# Antibody Fv variants against a bacterial EexN family lipoprotein

The target was a bacterial lipoprotein of the EexN family. The site was a largely helical surface with a few loop residues, mixing charged, polar and hydrophobic side chains.

Target sequence: MKKIATIASALIICLSMTGCDDKTSVEWYVKHHEDMFSKYTECLLADSWHEVSCQNVRSAMNLEMEKPDVQDGLAAAREKLIERNRNLMGHK

Starting Fv: VH: QVQLVQSGAEVKKPGASVKVSCKASGYTFKKYYINWVRQAPGQGLEWMGDILPARRHTQYDKKFQGRVTMTRDTSISTAYMELSRLRSDDTAVYYCARTDPVESSHFDMDVWGQGTTVTVSS VL: DIQMTQSPSFLSASVGDRVTITCRASQGIVLFLAWYQQKPEKAPKRLIYAGSSLQSGVPSRFSGSGSGTEFTLTISSLQPEDFATYYCQQSQLVPYTFGQGTKLEIK

Backbone model:
Amino acid sequence: MKKIATIASALIICLSMTGCDDKTSVEWYVKHHEDMFSKYTECLLADSWHEVSCQNVRSAMNLEMEKPDVQDGLAAAREKLIERNRNLMGHK
Amino acid sequence: QVQLVQSGAEVKKPGASVKVSCKASGYTFKKYYINWVRQAPGQGLEWMGDILPARRHTQYDKKFQGRVTMTRDTSISTAYMELSRLRSDDTAVYYCARTDPVESSHFDMDVWGQGTTVTVSS
Amino acid sequence: DIQMTQSPSFLSASVGDRVTITCRASQGIVLFLAWYQQKPEKAPKRLIYAGSSLQSGVPSRFSGSGSGTEFTLTISSLQPEDFATYYCQQSQLVPYTFGQGTKLEIK
């Protein structure tokens, strides 16, 4: 009984916690701003807003926008987009 | 309702400066770029530059570099465009327009102000 | 700078007609293109973004197509409220340049 209950409790905790190993959830990105900026920049450059992970990171960016580091992270991501577009013009 | 409301018409002499205001309402002002676009009488549209109000991050068309300054006051949700050393060919309607920098990879403009007529005459 | 050239500069048409306006980039690959409608004494209004995406609230008779250096705006059946000046705009490389405009007039 104790061994079965221990295994079941561990499985329930992992299965019931969406963010246990889910590094693409809104909750994960809100708590991990470096991962949020990296994923947001990836989605921005790929224009891949139909992807669930991109929708999640975009939601996290919106939720955290009042924080100064998030405003800086957005500006940095947009600068990378501008640079990528400049490089595309160089690959005629 | 998302809205951009601009200051009234201006009449200026060559060599003067003009400062046009653009007040935002119905959205989180500092989250969106504000662009400035002008249109000379009977002519097309000309993009001048933009600002991201959260950080005063600006981009200018090199044609206006050194004459244009784009600023904002986030406490009253207002953007400003100042153009100095005015010439007669600066006579135009000046528009402010916003861009959503978070929701898309685009730099085009979804909401526009009503325009401000600036007349520069000798 | 990317030059944007529209054709025709003027177009005369009747209510119910199908019209097509073309926008061409001078060089390079243009990935981000928008179309705007402007009526006299009014600010421009976005119709199409990202080449072919219809702005919410814009009638489905408007459509955009094209890629690379050539893009089109199509109005499938003109209505009285569609007589205006139309502009394309590239938003990929600063400065974000507009076409010279196409004035659509009643025949």

All structures and binding outcomes here were computed, and none was measured. Numbering runs sequentially along each chain, without an antibody numbering scheme. Binder residues are marked VH or VL, and unmarked residues belong to the target.

In the starting model, the VH CDR-H3 loop lay against Y40, R58, L74 and R78, among others. VH K30 and VH R55 formed salt bridges with E66 and D72, respectively, while VL met the stretch from N85 to M89.

## The VL loops and the CDR-H1 edge

Trial 1 introduced VL L31F in CDR-L1. The mutant was predicted to bind less tightly than the starting design. The leucine had rested against L88, whereas the phenylalanine variant could not be placed reliably on the target. A rigid ring may have fitted this spot less well than an aliphatic side chain, but no dependable contacts were available to confirm that.

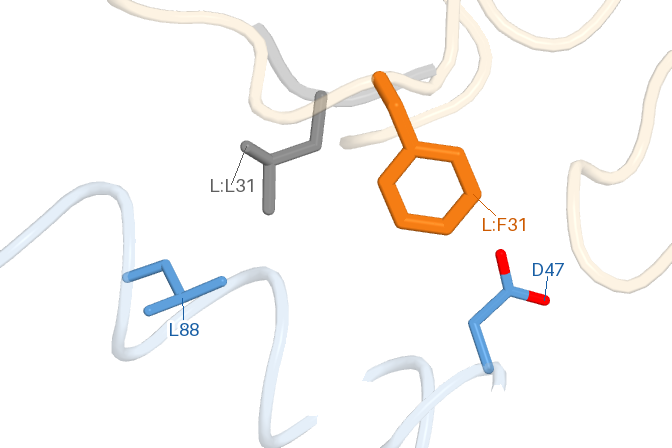
VL L31F overlaid on the earlier pose near D47 and L88, with the old side chain gray, the new one orange and target residues blue. Throughout, dashed lines are the polar contacts of just the one model drawn; some don't hold up in repeat predictions, and the text doesn't count them.

Trial 2 made VL Q92H in CDR-L3. If tested, it was expected to come out behind the starting design. The glutamine had lain against N85 and shared a backbone hydrogen bond with it. With histidine, the binding mode was uncertain. Since histidine offers the same backbone groups, the cost probably came from how its shorter, stiffer side chain fitted.

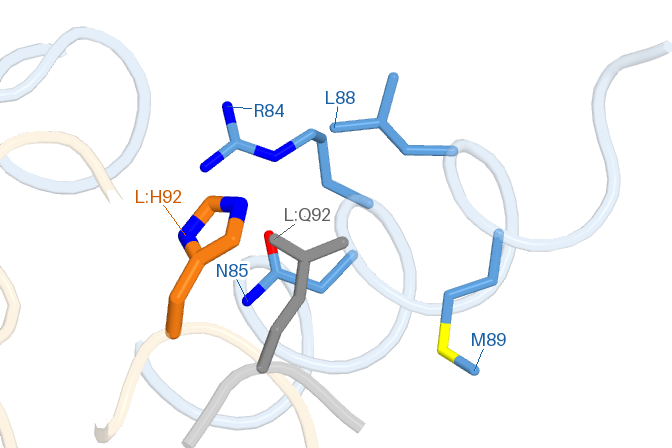
VL Q92H with target residues R84, N85, L88 and M89.

Trial 3 combined VH K30N in CDR-H1 with VL V94L in CDR-L3. The pair improved predicted affinity. VH position 30 exchanged its salt bridge to E66 for a backbone hydrogen bond to Q71. VL L94 grazed R78 and I82, where the valine had made no lasting contact.

The whole Fv also shifted. VH Y33 settled against R78, VH D50 formed a salt bridge with it, and VH L52 reached M65. In exchange, VH P101 lost its contacts with R78, and VH V102 its backbone hydrogen bond to Y40. Giving the target arginine both an aromatic neighbour and a countercharge plausibly helped, although neither mutation could be credited alone. Both were carried forward in the best design so far.

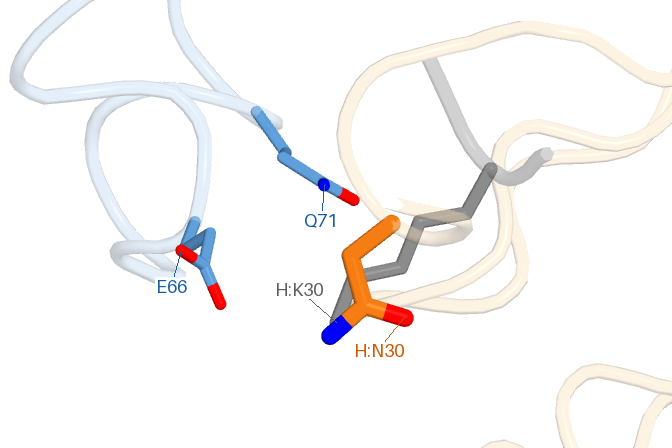
VH K30N with target residues E66 and Q71.

## CDR-H2, CDR-H3 and their VL neighbours

Trial 4 paired VH R55N with VL L94Y. The variant was predicted to show much weaker binding than the best design so far. In CDR-H2, VH R55 had stretched along P68, Q71 and D72, with a backbone hydrogen bond to Q71 and a salt bridge to D72. Asparagine has neither that reach nor that charge, and tyrosine may have crowded R78 and I82. No reliable complex emerged to separate these possibilities.

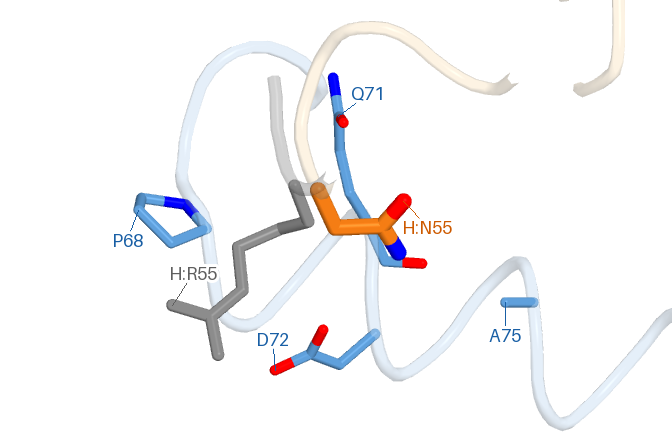
VH R55N overlaid on the earlier pose near P68, Q71, D72 and A75.

Trial 5 made VH Q59E and VH F107Q. This mutant was expected to bind less tightly than the best design so far. VH Q59 in CDR-H2 had only brushed R78 and E79, and glutamate put a negative charge close to the latter. VH F107 in CDR-H3 had pressed against R78 and L81, while glutamine kept just a glancing contact with R78. Charge repulsion and lost hydrophobic packing were both plausible costs.

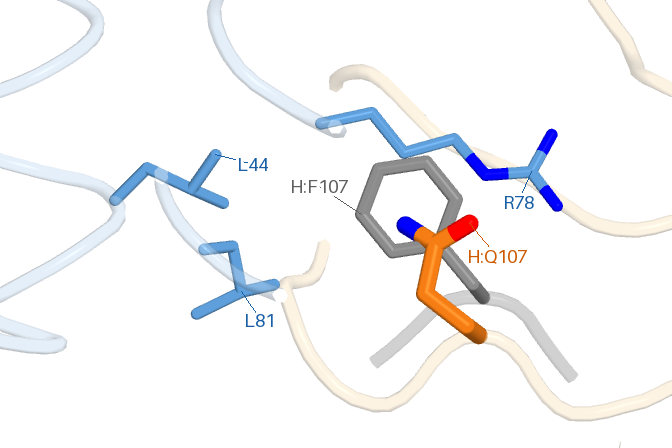
VH F107Q with target residues L44, R78 and L81.

Trial 6 tried VH S105Y in CDR-H3. The prediction put it behind the best design so far. The serine had nestled against W49 and hydrogen-bonded to both D47 and W49 in a target loop. Tyrosine stayed against W49 but lost the hydrogen bonds, probably because its hydroxyl sits much farther from the backbone.

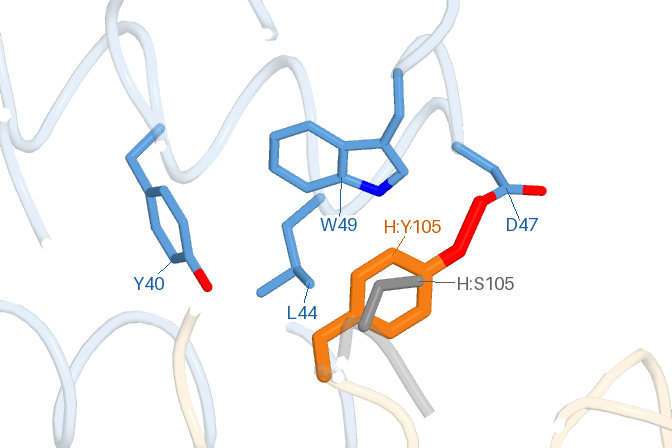
VH S105Y with target residues Y40, L44, D47 and W49.

Trial 7 joined VH P101L to VL L31H. Together they weakened predicted affinity relative to the best design so far. VH L101 kept the proline's backbone hydrogen bond to Y40 and its contact with L74. VL H31 leaned on D47 and hydrogen-bonded to it, where leucine had hardly reached. These local contacts did not explain the decline. It may have arisen elsewhere, as VH L52 left M65 and VH R55 lost its backbone hydrogen bond to Q71.

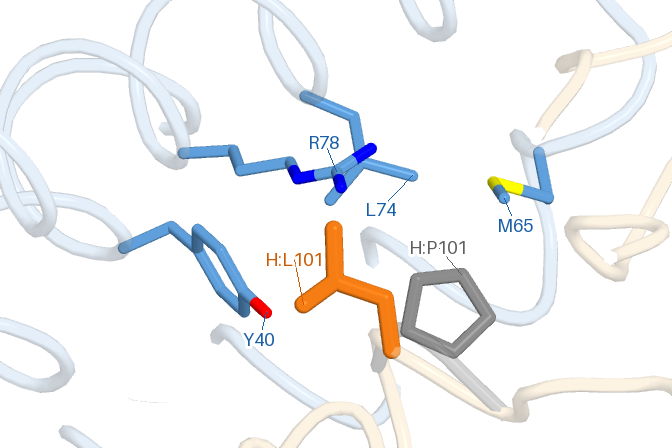
VH P101L with target residues Y40, M65, L74 and R78.

Trial 8 changed CDR-H2 with VH L52F and VH R55S. Binding was predicted to be far weaker than for the best design so far. VH L52 had sat against M65 and Q71, next to the arginine's patch, and the variant had no trustworthy placement. Serine could not replace the salt bridge to D72, a loss shared with trial 4. The phenylalanine's own effect could not be read from this pair.

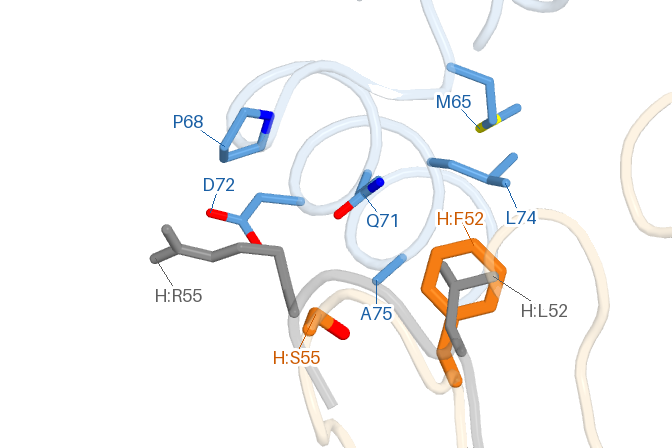
VH R55S and VH L52F with target residues M65, P68, Q71, D72, L74 and A75.

Trial 9 introduced VH S105R and VL L94N. The mutant was predicted to hold the target far less tightly than the best design so far, and its orientation was unresolved. Arginine might seem a natural partner for D47, but it was probably too long to reproduce serine's close hydrogen bonds to D47 and W49. Asparagine also removed hydrophobic surface near I82, so either mutation could have contributed.

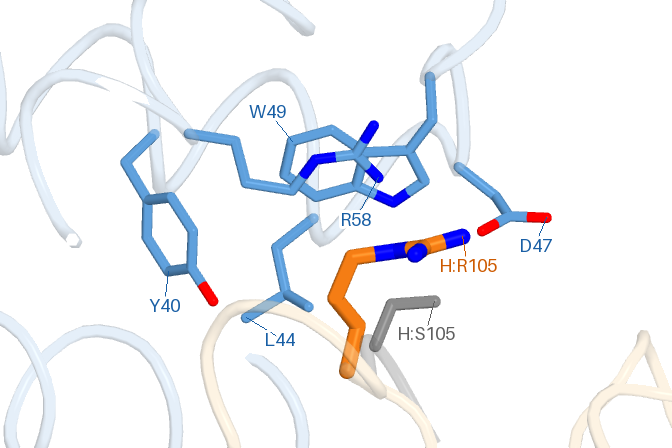
VH S105R with target residues Y40, L44, D47, W49 and R58.

## The flanks near M89, E66 and D72

Trial 10 made VL G28S in CDR-L1. In a test, it would be expected to trail the best design so far. Glycine and serine both merely skimmed M89. Elsewhere, VH L52 gained contact with L74, and VL Q92 added a hydrogen bond to N85 and contact with M89. However, VH E103 lost its packing and salt bridge with R58. These mixed, indirect changes gave no clear cause.

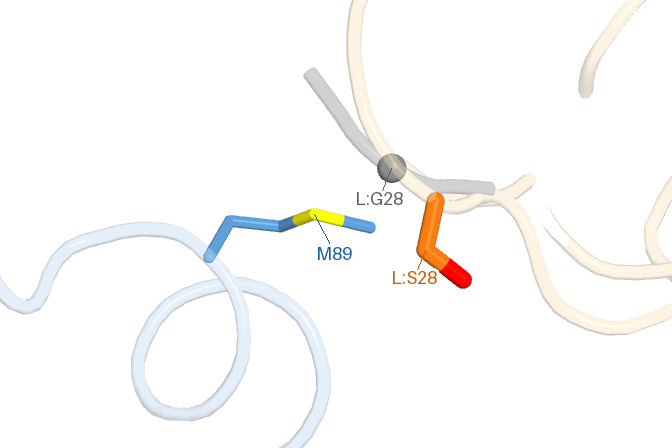
VL G28S with target residue M89.

Trial 11 combined VH R55L with VL G28S. This sharply lowered predicted affinity against the best design so far, and no dependable complex was obtained. Because VL G28S alone had cost less, the additional loss pointed to VH R55L. Leucine could offer hydrocarbon to P68 and Q71 but no charge to D72, which suggested that arginine's charge or length mattered.

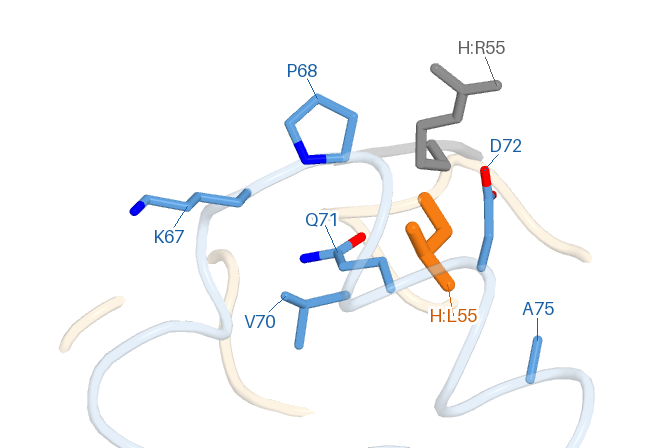
VH R55L overlaid on the earlier pose near target residues including P68, Q71 and D72.

Trial 12 paired VH K31V with VH S105Y. The variant was expected to show weaker binding than the best design so far. In CDR-H1, VH K31 had run alongside M65 and E66 and hydrogen-bonded to the backbone of N62, which a valine side chain cannot do. The new contacts were uncertain. VH S105Y had already been unfavorable alone, so a separate penalty for valine was not established.

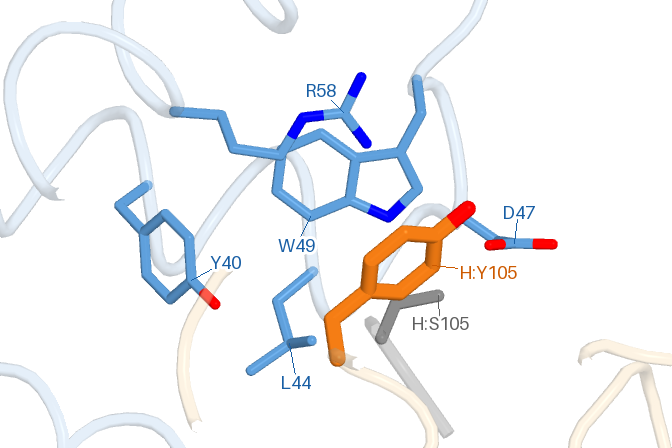
VH S105Y with target residues Y40, L44, D47, W49 and R58.

Trial 13 made VH H57W and VL Q27I. The mutant was predicted to bind much less tightly than the best design so far. VH H57 in CDR-H2 had hydrogen-bonded to D72 and lain against D72 and A75, while VL Q27 in CDR-L1 had rested on M89. The variant could not be positioned with confidence. Tryptophan's bulk or isoleucine's branching may have disturbed these contacts, but neither was tried alone.

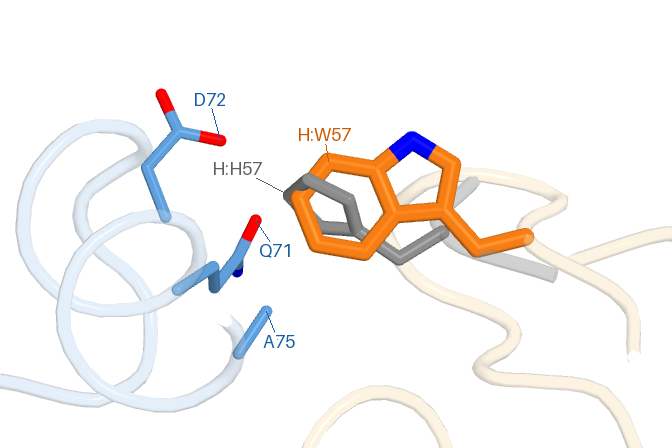
VH H57W with target residues Q71, D72 and A75.

## CDR-L3 and the VH loops along Q71 to M89

Trial 14 introduced VL Q92L. If tested, it was expected to fall behind the best design so far. Glutamine had still provided packing and a backbone hydrogen bond at N85, and the leucine variant gave no well-defined complex. With histidine also unfavorable, a flexible amide appeared to suit this polar neighbour better than either a ring or a hydrocarbon.

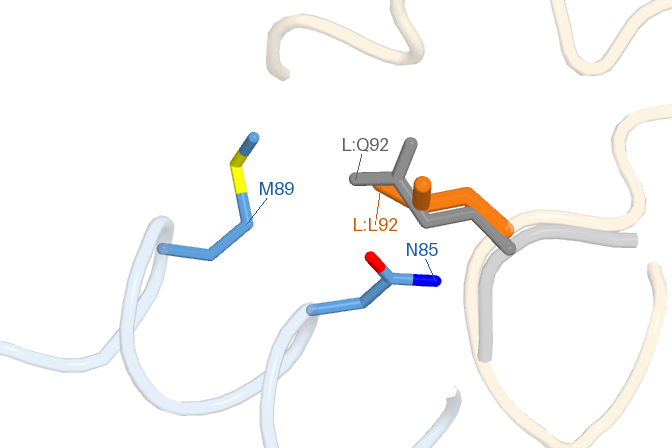
VL Q92L with target residues N85 and M89.

Trial 15 made VL L93F. The mutation greatly improved predicted affinity over the best design so far. Leucine had contacted N85 and R86, whereas phenylalanine lay against N85 and M89. Aromatic rings pair well with methionine's polarizable side chain, a plausible source of the gain.

Elsewhere, VH V102 gained a backbone hydrogen bond to R58. VH R55 lost its backbone bond to Q71, and VH E103 its packing and salt bridge with R58. The same losses had appeared in trials 7 and 10, so they were unlikely to explain those declines on their own. VL L93F was carried forward.

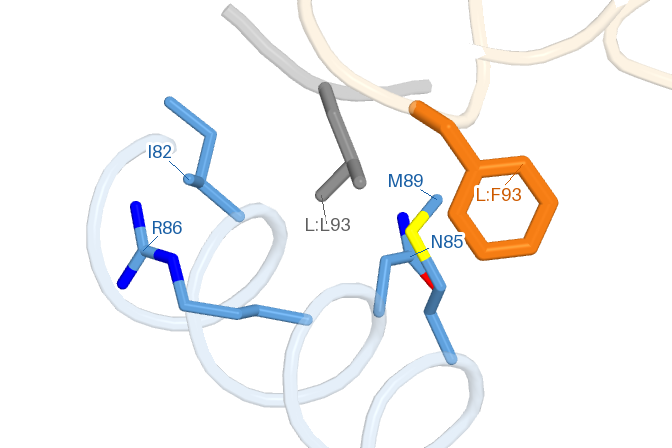
VL L93F with target residues I82, N85, R86 and M89.

Trial 16 combined VH F107D with VL L94R. The variant was predicted to show far weaker binding than the best design so far, and its position on the target was unclear. VH F107 had covered R78 and L81, and VL L94 had by now settled against I82. Both mutations put charges into hydrophobic contacts. Any attraction between aspartate and R78 apparently did not compensate, and the new arginine may have repelled R78.

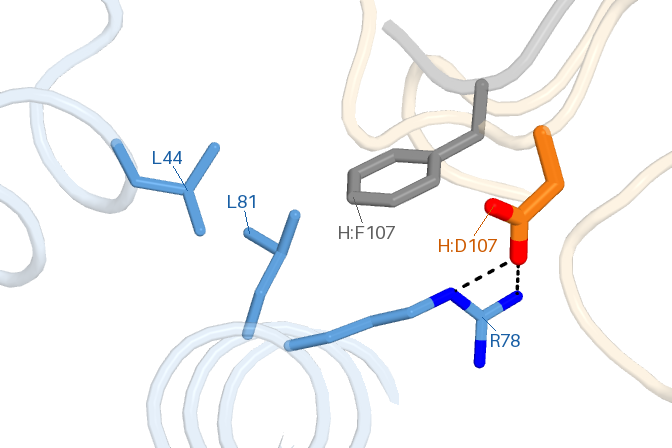
VH F107D with target residues L44, R78 and L81.

Trial 17 paired VH P101L with VL L94F. This mutant was expected to bind far less tightly than the best design so far. No reliable model showed what became of the proline's contacts with Y40 and L74, or the leucine's with I82. Removing proline may have loosened CDR-H3, and a ring at VL position 94 may have been too large, as suspected in trial 4.

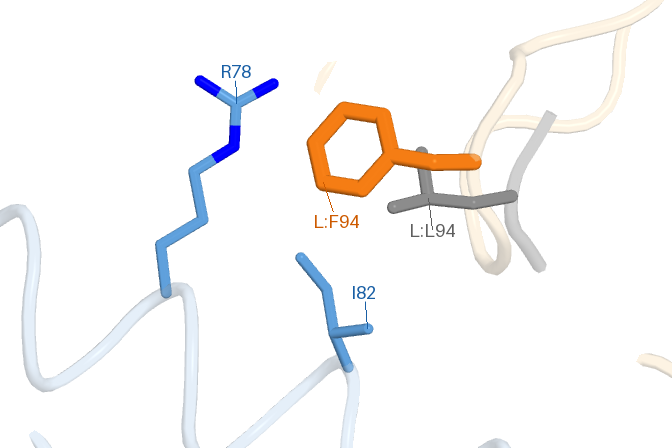
VL L94F with target residues R78 and I82.

Trial 18 made VH L52F and VL L94I. The prediction placed the pair ahead of the best design so far, and both were kept. VH L52 had been only loosely in touch with Q71 and L74, while phenylalanine fitted against Q71, L74 and A75. Isoleucine preserved the I82 contact. VL V30 gained contact with D47, although VH H57 lost its hydrogen bond to D72 and its contact with A75.

Fuller packing by the ring was a reasonable explanation, but the two mutations were not separated. The outcome also suggested that VH R55S had been the main liability in trial 8, albeit in a different background.

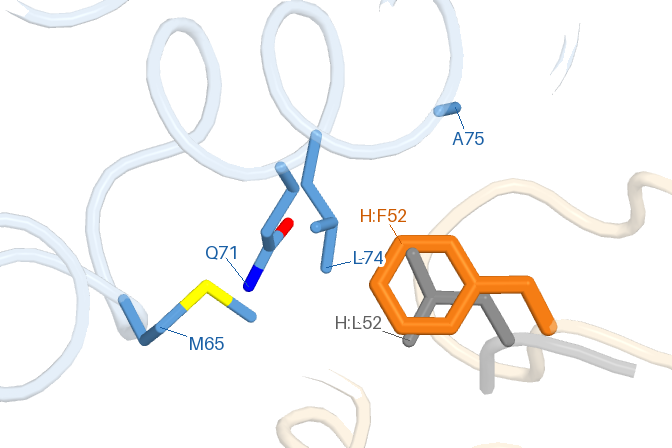
VH L52F with target residues M65, Q71, L74 and A75.

## The whole interface

The best design overall came from trial 18 and carried VH K30N, VH L52F, VL L93F and VL V94I relative to the start. It was predicted to bind far better than the starting Fv, with a confidently modelled interface.

Final Fv: VH: QVQLVQSGAEVKKPGASVKVSCKASGYTFNKYYINWVRQAPGQGLEWMGDIFPARRHTQYDKKFQGRVTMTRDTSISTAYMELSRLRSDDTAVYYCARTDPVESSHFDMDVWGQGTTVTVSS VL: DIQMTQSPSFLSASVGDRVTITCRASQGIVLFLAWYQQKPEKAPKRLIYAGSSLQSGVPSRFSGSGSGTEFTLTISSLQPEDFATYYCQQSQFIPYTFGQGTKLEIK

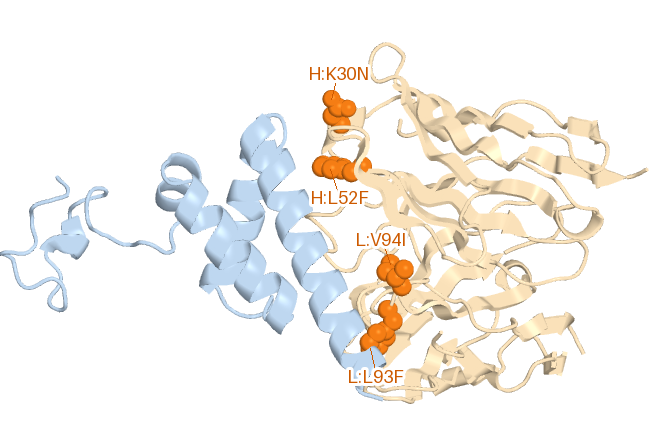
The final complex, with the target pale blue, the binder pale orange and side chains that differ from the start as orange spheres.

The predictions favored aromatic side chains at particular places along the target's helical surface. The clearest case was VL F93 against N85 and M89. VH F52 against Q71, L74 and A75, and VH F107 against R78 and L81, were supported only by paired mutations. At VL position 94, leucine or isoleucine suited I82, whereas aromatic, polar and charged replacements all accompanied large predicted losses, always alongside another mutation.

Around this packing, the predictions favored a long, positive VH R55 for D72, a small hydroxyl at VH S105 near W49, and an amide at VL Q92 for N85. They also supported keeping VH P101 beside Y40 and L74. In the final model, R78 was further held by VH Y33, VH D50 and VL Y96, although these positions were never varied.

The changes to avoid, on these predictions, were shortening and neutralizing VH R55, enlarging VH S105, replacing VH F107 with a polar residue and, more tentatively, placing an acid beside E79. No variant with a CDR-L1 mutation improved predicted binding, so that loop was best left as it began.